The binder covers a patch of β-strands and adjoining loops on a tail protein from Candidatus Dojkabacteria bacterium, where exposed hydrophobic side chains lie among charged and polar ones. It is a 73-residue minibinder that meets this surface with its second and third helices and the loop between them. None of the designs has been made or assayed, and all structures and binding effects are predictions.

Target sequence, possibly one domain of the protein: MGRSNIHAELHQGQESLNDPGDAGTIIVDKDLQMCEMVSGESAETRTLKAPTRAGIRLALRLLTDGGGEIIVHAAEGFNRDEETDATFADAGDLLSLISVTTTTGYRWEVIDGNIGVTLA

Starting binder sequence: SEPLLSAEQIIEQLDELERMVRARPAVLSDSQRDAILHAIADIKANPDGDPRGNQEVIRHMRRVFLRNLRKAQ

Backbone model:
Amino acid sequence: MGRSNIHAELHQGQESLNDPGDAGTIIVDKDLQMCEMVSGESAETRTLKAPTRAGIRLALRLLTDGGGEIIVHAAEGFNRDEETDATFADAGDLLSLISVTTTTGYRWEVIDGNIGVTLA
Amino acid sequence: SEPLLSAEQIIEQLDELERMVRARPAVLSDSQRDAILHAIADIKANPDGDPRGNQEVIRHMRRVFLRNLRKAQ
């Protein structure tokens, strides 16, 4: 087994954030975290708390799709627009974020990529 | 502690990145390009607000652009 074949399996710099469950709050205080969410059969929500500084990288992923959607709400919006809701509908949906300064605080920006997530 | 860029140096790096992004608009998706240009404008408006964080964001945006540029070539 060559080292290149296991690069995707090696993840020493990224830490897991627990999925807080329906109506739970995602709090990010470290760089390079991933929150893998599991949906049930019904619609669920999460609240993504505002970042506390610029330069924090975060990934949100729908790991297991129980049939219901998960809407992650960020009161400061995603990106510059007033898009406050990110909807994860299918397993493998991924939103890659970094925190950026604003004039009043910090906001999550979708710079790296968006696989399957609807922003509104 | 760790060396930080001055506000002037941050603005110079943001200007360079903005020129690169605008010169090759097809390298990024429309949403990525808009997000990067918006972030550049926000940092320029307050380059002293979070110097360490701004430096990390600039490094990250540059890495994203260069990665996409390699794929486009």
């Amino acid at each position: 087994m060559g080292r290149s074949n296991i690069h995707a399996e090696l993840h020493q710099g990224q830490e897991s954030l627990n999925d807080p469950g329906d109506a739970g709050t995602i709090i990010v205080d470290k760089d390079l975290q991933m929150c893998e969410m599991v949906s049930g059969e019904s619609a669920e929500t999460r609240t993504l708390k505002a970042p506390t500084r610029a330069g924090i990288r975060l990934a949100l992923r729908l790991l297991t799709d129980g049939g219901g959607e998960i809407i992650v709400h960020a009161a400061e919006g995603f990106n510059r627009d007033e898009e406050t809701d990110a909807t994860f509908a299918d397993a493998g949906d991924l939103l890659s974020l970094i925190s950026v300064t604003t004039t009043t605080g910090y906001r999550w920006e979708v710079i790296d990529g968006n696989i399957g997530v609807t922003l509104a | 502690s760790e060396p930080l860029l001055s506000a002037e140096q941050i603005i110079e790096q943001l200007d360079e990145l903005e020129r690169m992004v605008r010169a090759r608009p097809a390298v990024l998706s429309d949403s990525q390009r808009d997000a990067i240009l918006h972030a550049i404008a926000d940092i320029k408006a307050n380059p002293d607000g979070d110097p360490r964080g701004n430096q990390e964001v600039i490094r990250h945006m540059r890495r994203v652009f260069l990665r996409n540029l390699r794929k486009a070539q």

Target I98, V100 and I111 form the hydrophobic part of the site, with R57, R80, R107, E109 and D112 supplying charges. Each candidate is compared with the current lead, initially the starting binder.

The first candidate carries H38→W in helix 2, where the histidine rests against target R80. The substitution is predicted to weaken binding greatly. The binder shifts, W38 meets target G2, and binder D50 loses its hydrogen bond to target Y106. The indole may be too bulky for the histidine's site.

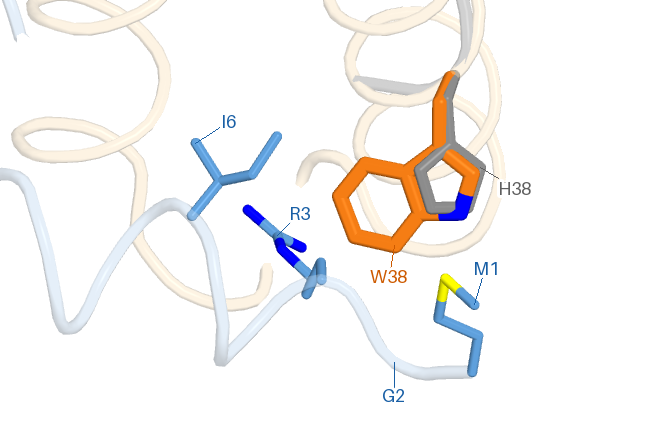
H38→W near target M1, G2, R3 and I6, with the earlier binder overlaid on the new pose (old side chain gray, new orange, target residues blue). Only one of the repeated predictions is pictured each time, with dashes for its possible hydrogen bonds; a bond that most other predictions lack is treated as absent in the text.

In helix 3, H60→F replaces a histidine lying against target R57 and I98. This candidate is expected to be a stronger binder and becomes the current lead. F60 contacts target I98 and I111, and a nonpolar ring probably suits these isoleucines better than imidazole does. That apparently outweighs the loss of binder Q32's hydrogen bond to the target D112 backbone and binder A39's contact with target V100.

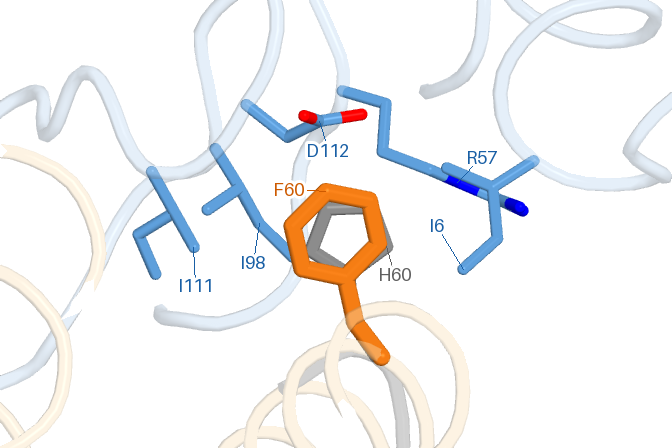
H60→F among target R57, I98, I111 and D112.

D34→L removes a helix 2 carboxylate that only grazes target R80. Predicted binding is essentially unchanged, and the substitution is not kept. The leucine is just as peripheral, while binder H38 trades a hydrogen bond with target R107 for one with R80.

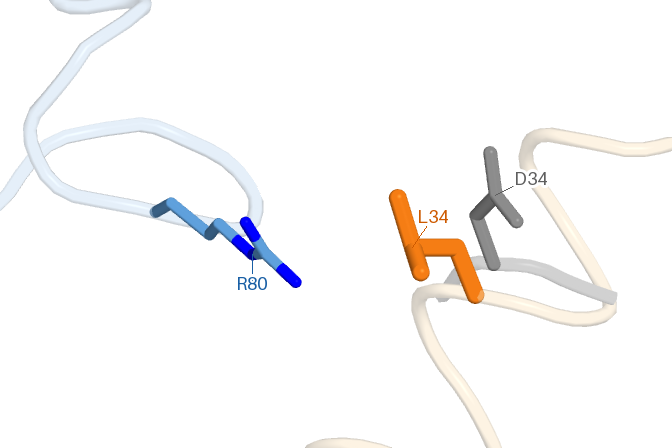
D34→L beside target R80.

I43→V shortens a helix 2 side chain in marginal contact with target T101. No appreciable change in affinity is expected, and isoleucine stays. Valine merely brushes target V100 and T101, suggesting that the deleted carbon contributes little.

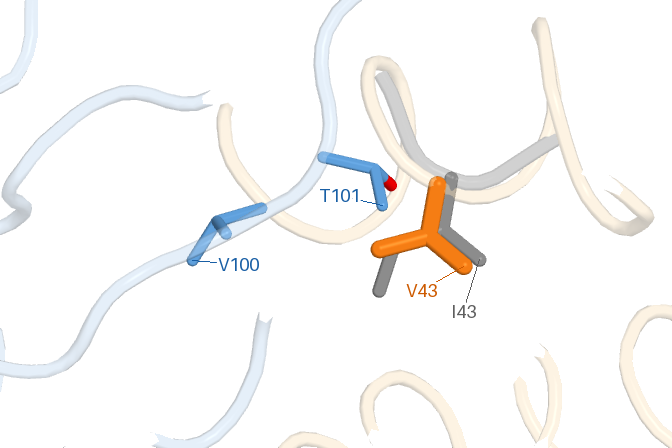
I43→V with target V100 and T101.

D42→S alters a helix 2 aspartate that forms a salt bridge with target R107 but also lies near the negative charge of target E109. It is predicted to strengthen binding and joins F60 in the current lead. S42 hydrogen-bonds to the target T101 backbone, binder H38 gains packing and a backbone hydrogen bond at target N79, and binder A39 again meets target V100. Relief of repulsion and a closer fit plausibly repay the lost salt bridge.

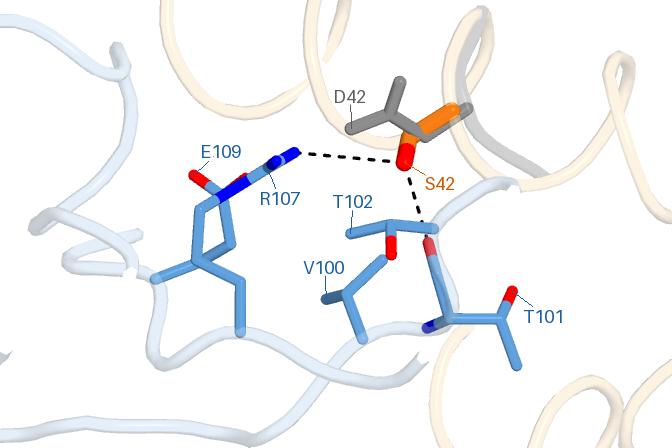
D42→S with target T101, R107 and E109.

Q32→N shortens the helix 2 amide that hydrogen-bonds to target D112. The candidate is expected to bind about as well as the current lead, which stands. N32 bonds to both the side chain and backbone of target D112, and binder N68 also bonds to that aspartate, but binder A35 leaves target I111. These gains and losses may cancel.

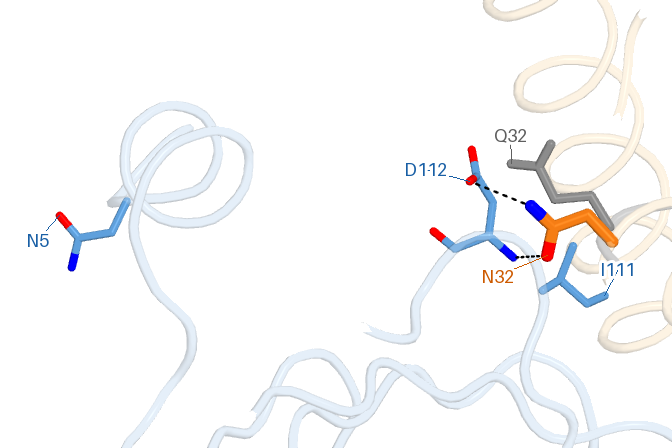
Q32→N with target N5, I111 and D112.

Near the end of helix 3, K71→R replaces a lysine close to the similarly charged target R3. The predicted effect is neutral, and lysine is retained. The arginine finds no lasting partner on the target, consistent with a position at the fringe of the site.

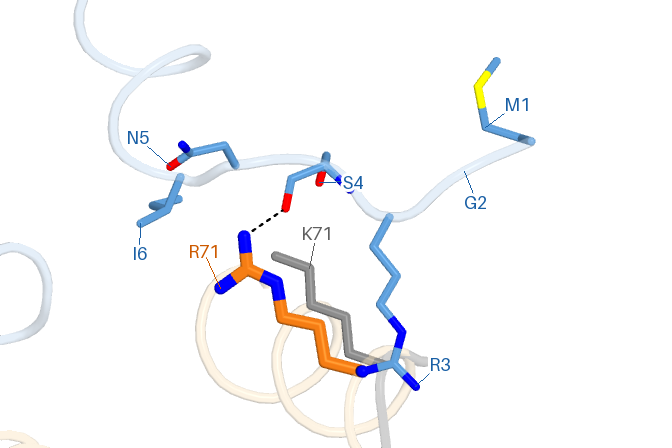
K71→R near target residues M1 through I6.

S42→I puts a hydrophobic side chain in place of the serine bonded to the target T101 backbone. It is expected to reduce affinity. Isoleucine leans on target T102 without that bond, and binder A39 and I43 both lose contact with target V100. The larger side chain may hold helix 2 away from the strand.

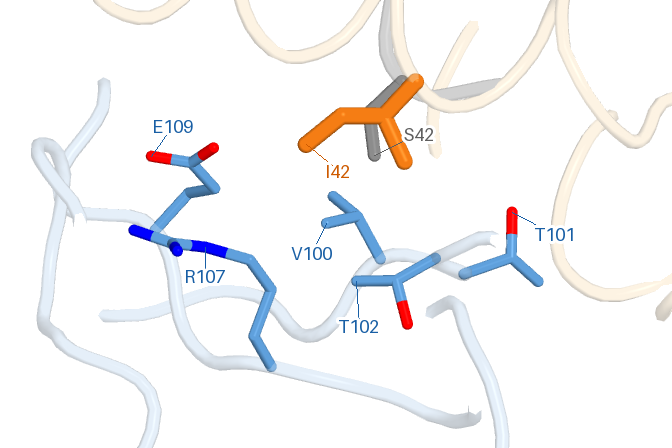
S42→I with target V100, T101 and T102.

S42→T adds a methyl group to the same serine, preserving the hydroxyl that can bond to target T101. This candidate is expected to be a weaker binder. The backbone bond gives way to packing against target T102. Binder N46 reaches target T103, but binder H38, A39 and V57 lose interactions with target E109, V100 and A54, respectively. A hydroxyl alone appears insufficient.

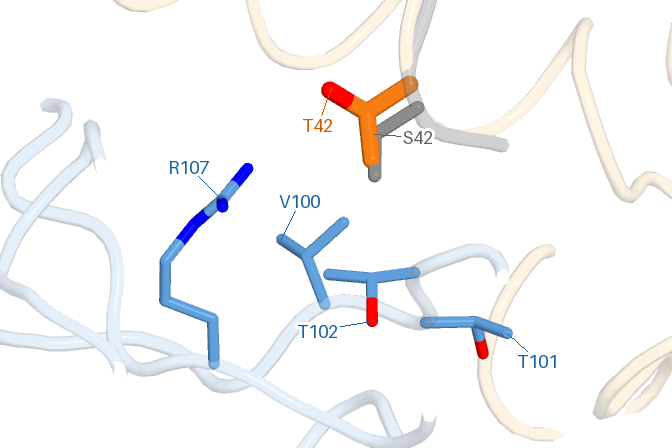
S42→T with target V100, T101, T102 and R107.

S42→V exchanges the serine and its bond to target T101 for a compact nonpolar group. The substitution is predicted to weaken binding, so serine remains. Valine only skims target V100, T101 and T102, while binder H38 parts from target N79 and binder A39 from target V100. Isoleucine, threonine and valine all branch at the β-carbon, a shape that probably fits poorly this close to the target backbone.

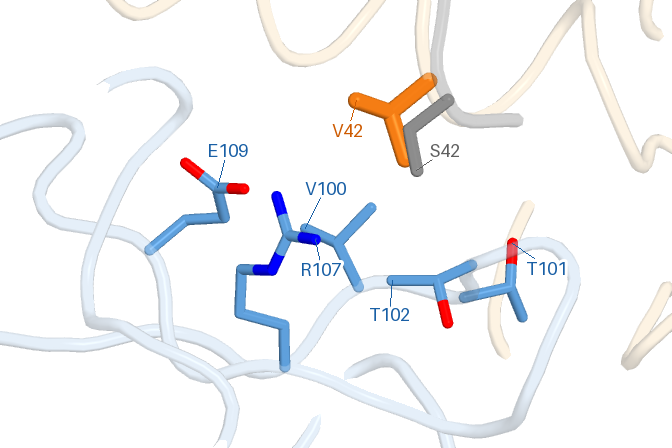
S42→V with target V100, T101, T102 and E109.

In the binder's connecting loop, D50→E lengthens an aspartate that hydrogen-bonds to the target A54 backbone and nestles against A54 and Y106. It is expected to reduce affinity sharply. Glutamate touches target R53, A54, T101 and Y106 and bonds to Y106, but the A54 backbone bond is gone, as is the bond from binder S42 to target T101. Binder H38 and I43 also lose packing. With the charge unchanged, the likely cause is extra length that disturbs the seating of helix 2.

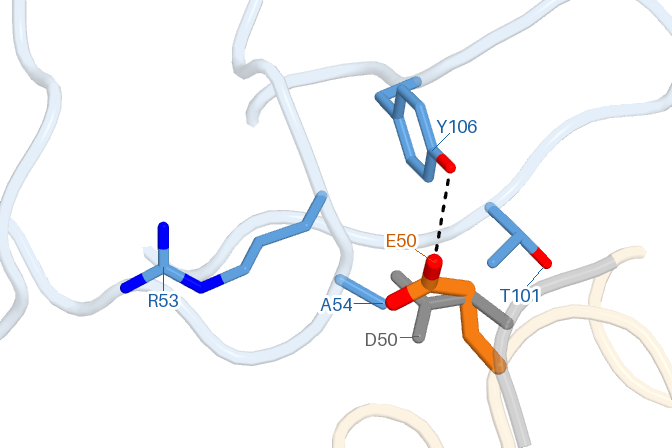
D50→E among target R53, A54, T101 and Y106.

A35→F enlarges a helix 2 alanine that sits against target I111. The candidate is expected to be a weaker binder. The ring reaches target I98, E109 and I111, and binder S29 and S31 replace Q32 in hydrogen bonding to target D112. However, binder I36 leaves target I111, and binder A39 leaves target V100. The ring seems to gain its contacts by displacing its neighbours.

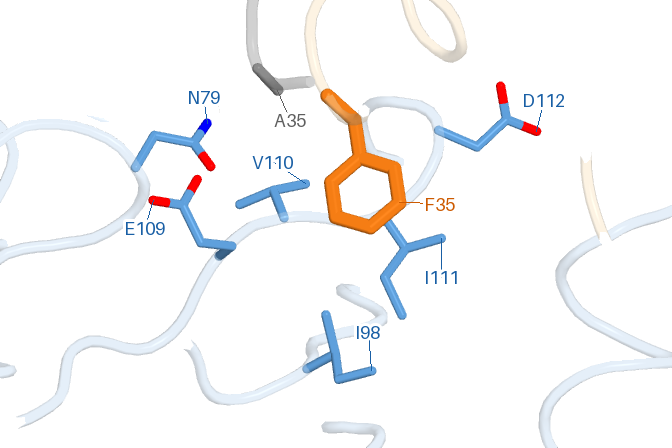
A35→F with target I98, E109, I111 and D112.

R63→K changes a helix 3 arginine near the positively charged target R57. Predicted affinity stays level, and the current lead is unchanged. Lysine makes no persistent target contact, which suggests that the original pairing of like charges costs little.

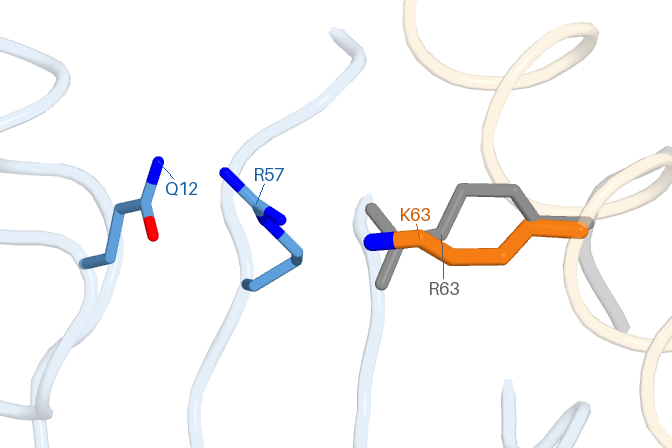
R63→K with target Q12 and R57.

D34→L is now applied to the lead containing S42 and F60, where the aspartate still only grazes target R80. Here it is expected to enhance affinity, and it is carried forward. L34 has no stable target contact. Binder H38 moves its backbone hydrogen bond from target N79 to R80, and binder I43 and V57 lose contact with target V100. These contacts do not readily explain the gain or the earlier neutral result, although leucine's preference for helices could contribute.

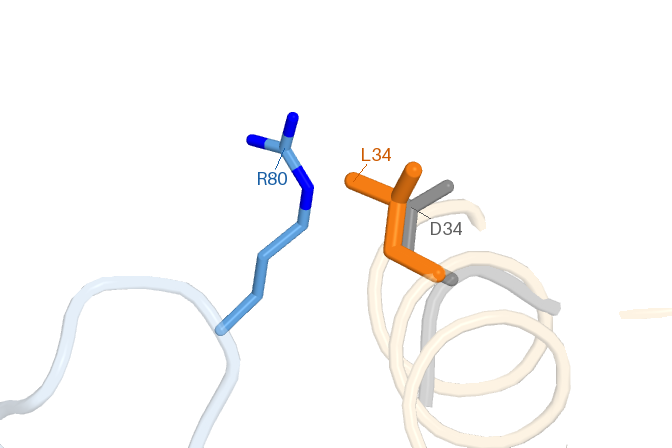
D34→L and nearby target R80.

H38→F replaces a histidine that now lies against target N79 and R80 and hydrogen-bonds to the R80 backbone, R107 and E109. It is predicted to weaken binding severely. The binder can no longer be placed reliably, so no new contacts can be assigned. Phenylalanine lacks the ring nitrogens needed for those bonds; together with the tryptophan result, this suggests that the site needs both histidine's size and its polarity.

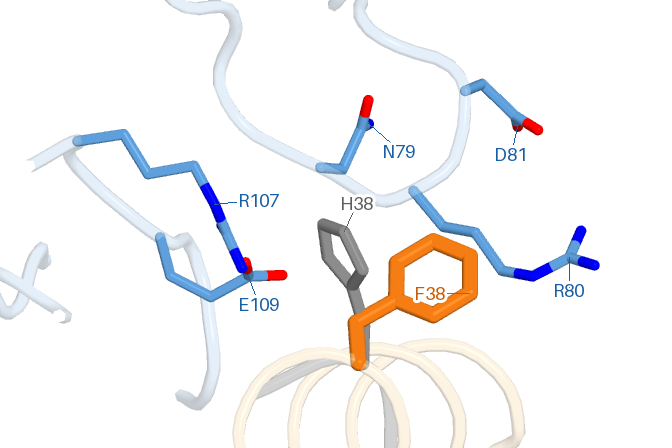
H38→F superimposed on the earlier pose, with target N79, R80, R107 and E109.

V57→F introduces a ring where the helix 3 valine fits against target A54 and I98. This candidate is expected to be a much weaker binder. The binder moves, leaving F57 in glancing contact with target M34, and binder H38, A39 and D50 lose interactions with target R80, V100 and Y106, respectively. The valine's niche is probably too small for the ring.

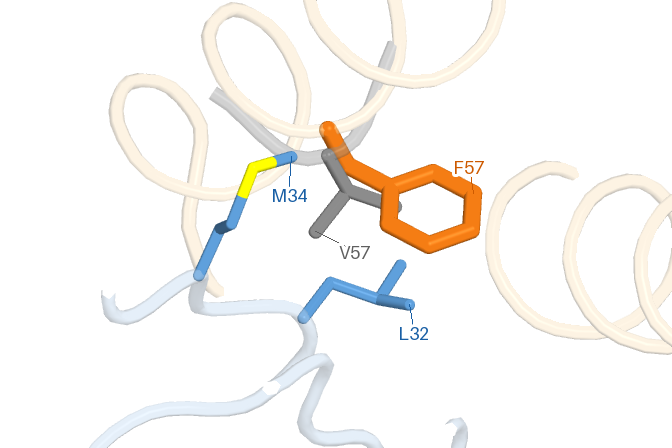
V57→F near target L32 and M34, with the earlier binder overlaid on the new pose.

Q32→A removes the amide that hydrogen-bonds to target D112. Binding is predicted to remain similar, and glutamine stays. Alanine still touches target D112, while binder V57 takes over from A39 in contacting target V100. Like the asparagine result, this implies that hydrogen bonding from this position is not decisive.

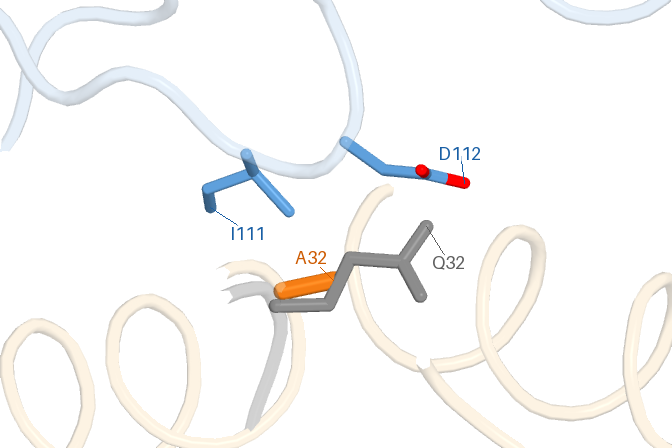
Q32→A with target I111 and D112.

E56→D shortens a helix 3 acid that scarcely reaches target G55. Expected affinity is about the same, and the substitution is not adopted. Aspartate makes the same faint contact, so length probably matters little here.

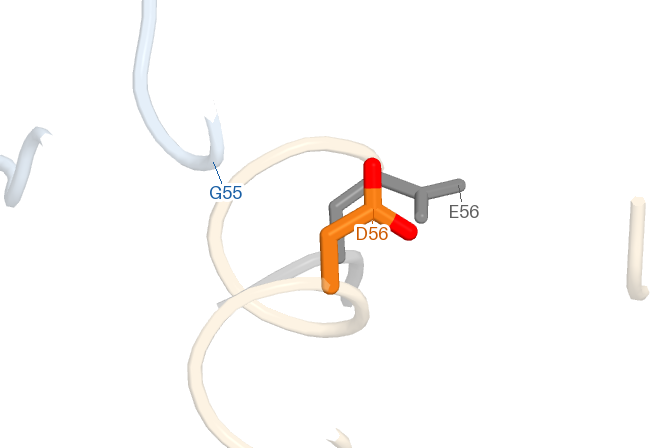
E56→D beside target G55.

K71→L removes the charge from a lysine that has no regular target partner in the current lead. The candidate is predicted to bind comparably and is not retained. Leucine is likewise unengaged, presumably lying outside the working interface.

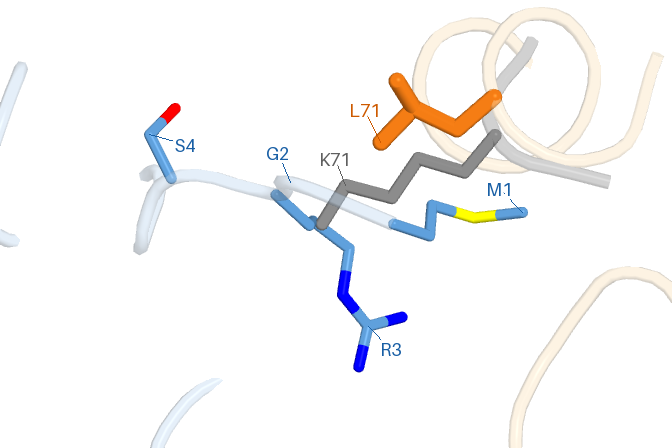
K71→L near target M1, G2, R3 and S4.

The best design overall carries D34→L/D42→S/H60→F. It is expected to be a much stronger binder than the starting design, and its interface is modelled with confidence.

Final binder sequence: SEPLLSAEQIIEQLDELERMVRARPAVLSDSQRLAILHAIASIKANPDGDPRGNQEVIRFMRRVFLRNLRKAQ

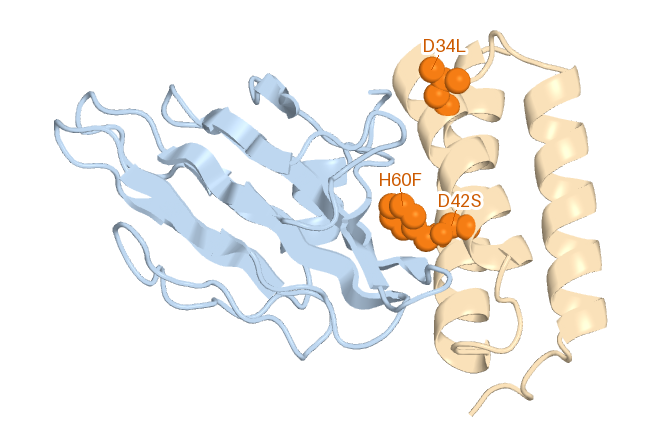
The final complex, with the target pale blue, the binder pale orange and the side chains of D34→L/D42→S/H60→F as orange spheres.

The predictions favor a binder that covers target A54, I98, V100 and I111 with closely sized nonpolar side chains: phenylalanine at binder position 60, but compact residues at 35 and 57, supported by I36, A39 and M61. Around these, they favor histidine at 38 for target N79, R80, R107 and E109, a small unbranched serine at 42 for the target T101 backbone, and aspartate at 50 for target A54 and Y106. Leucine at 34 appears to help indirectly once S42 is present, while positions 32, 43, 56, 63 and 71 tolerate the substitutions examined. They disfavor bulky rings at 35 and 57, phenylalanine or tryptophan at 38, β-branching at 42 and a longer acid at 50, even where the new side chain touches more of the target.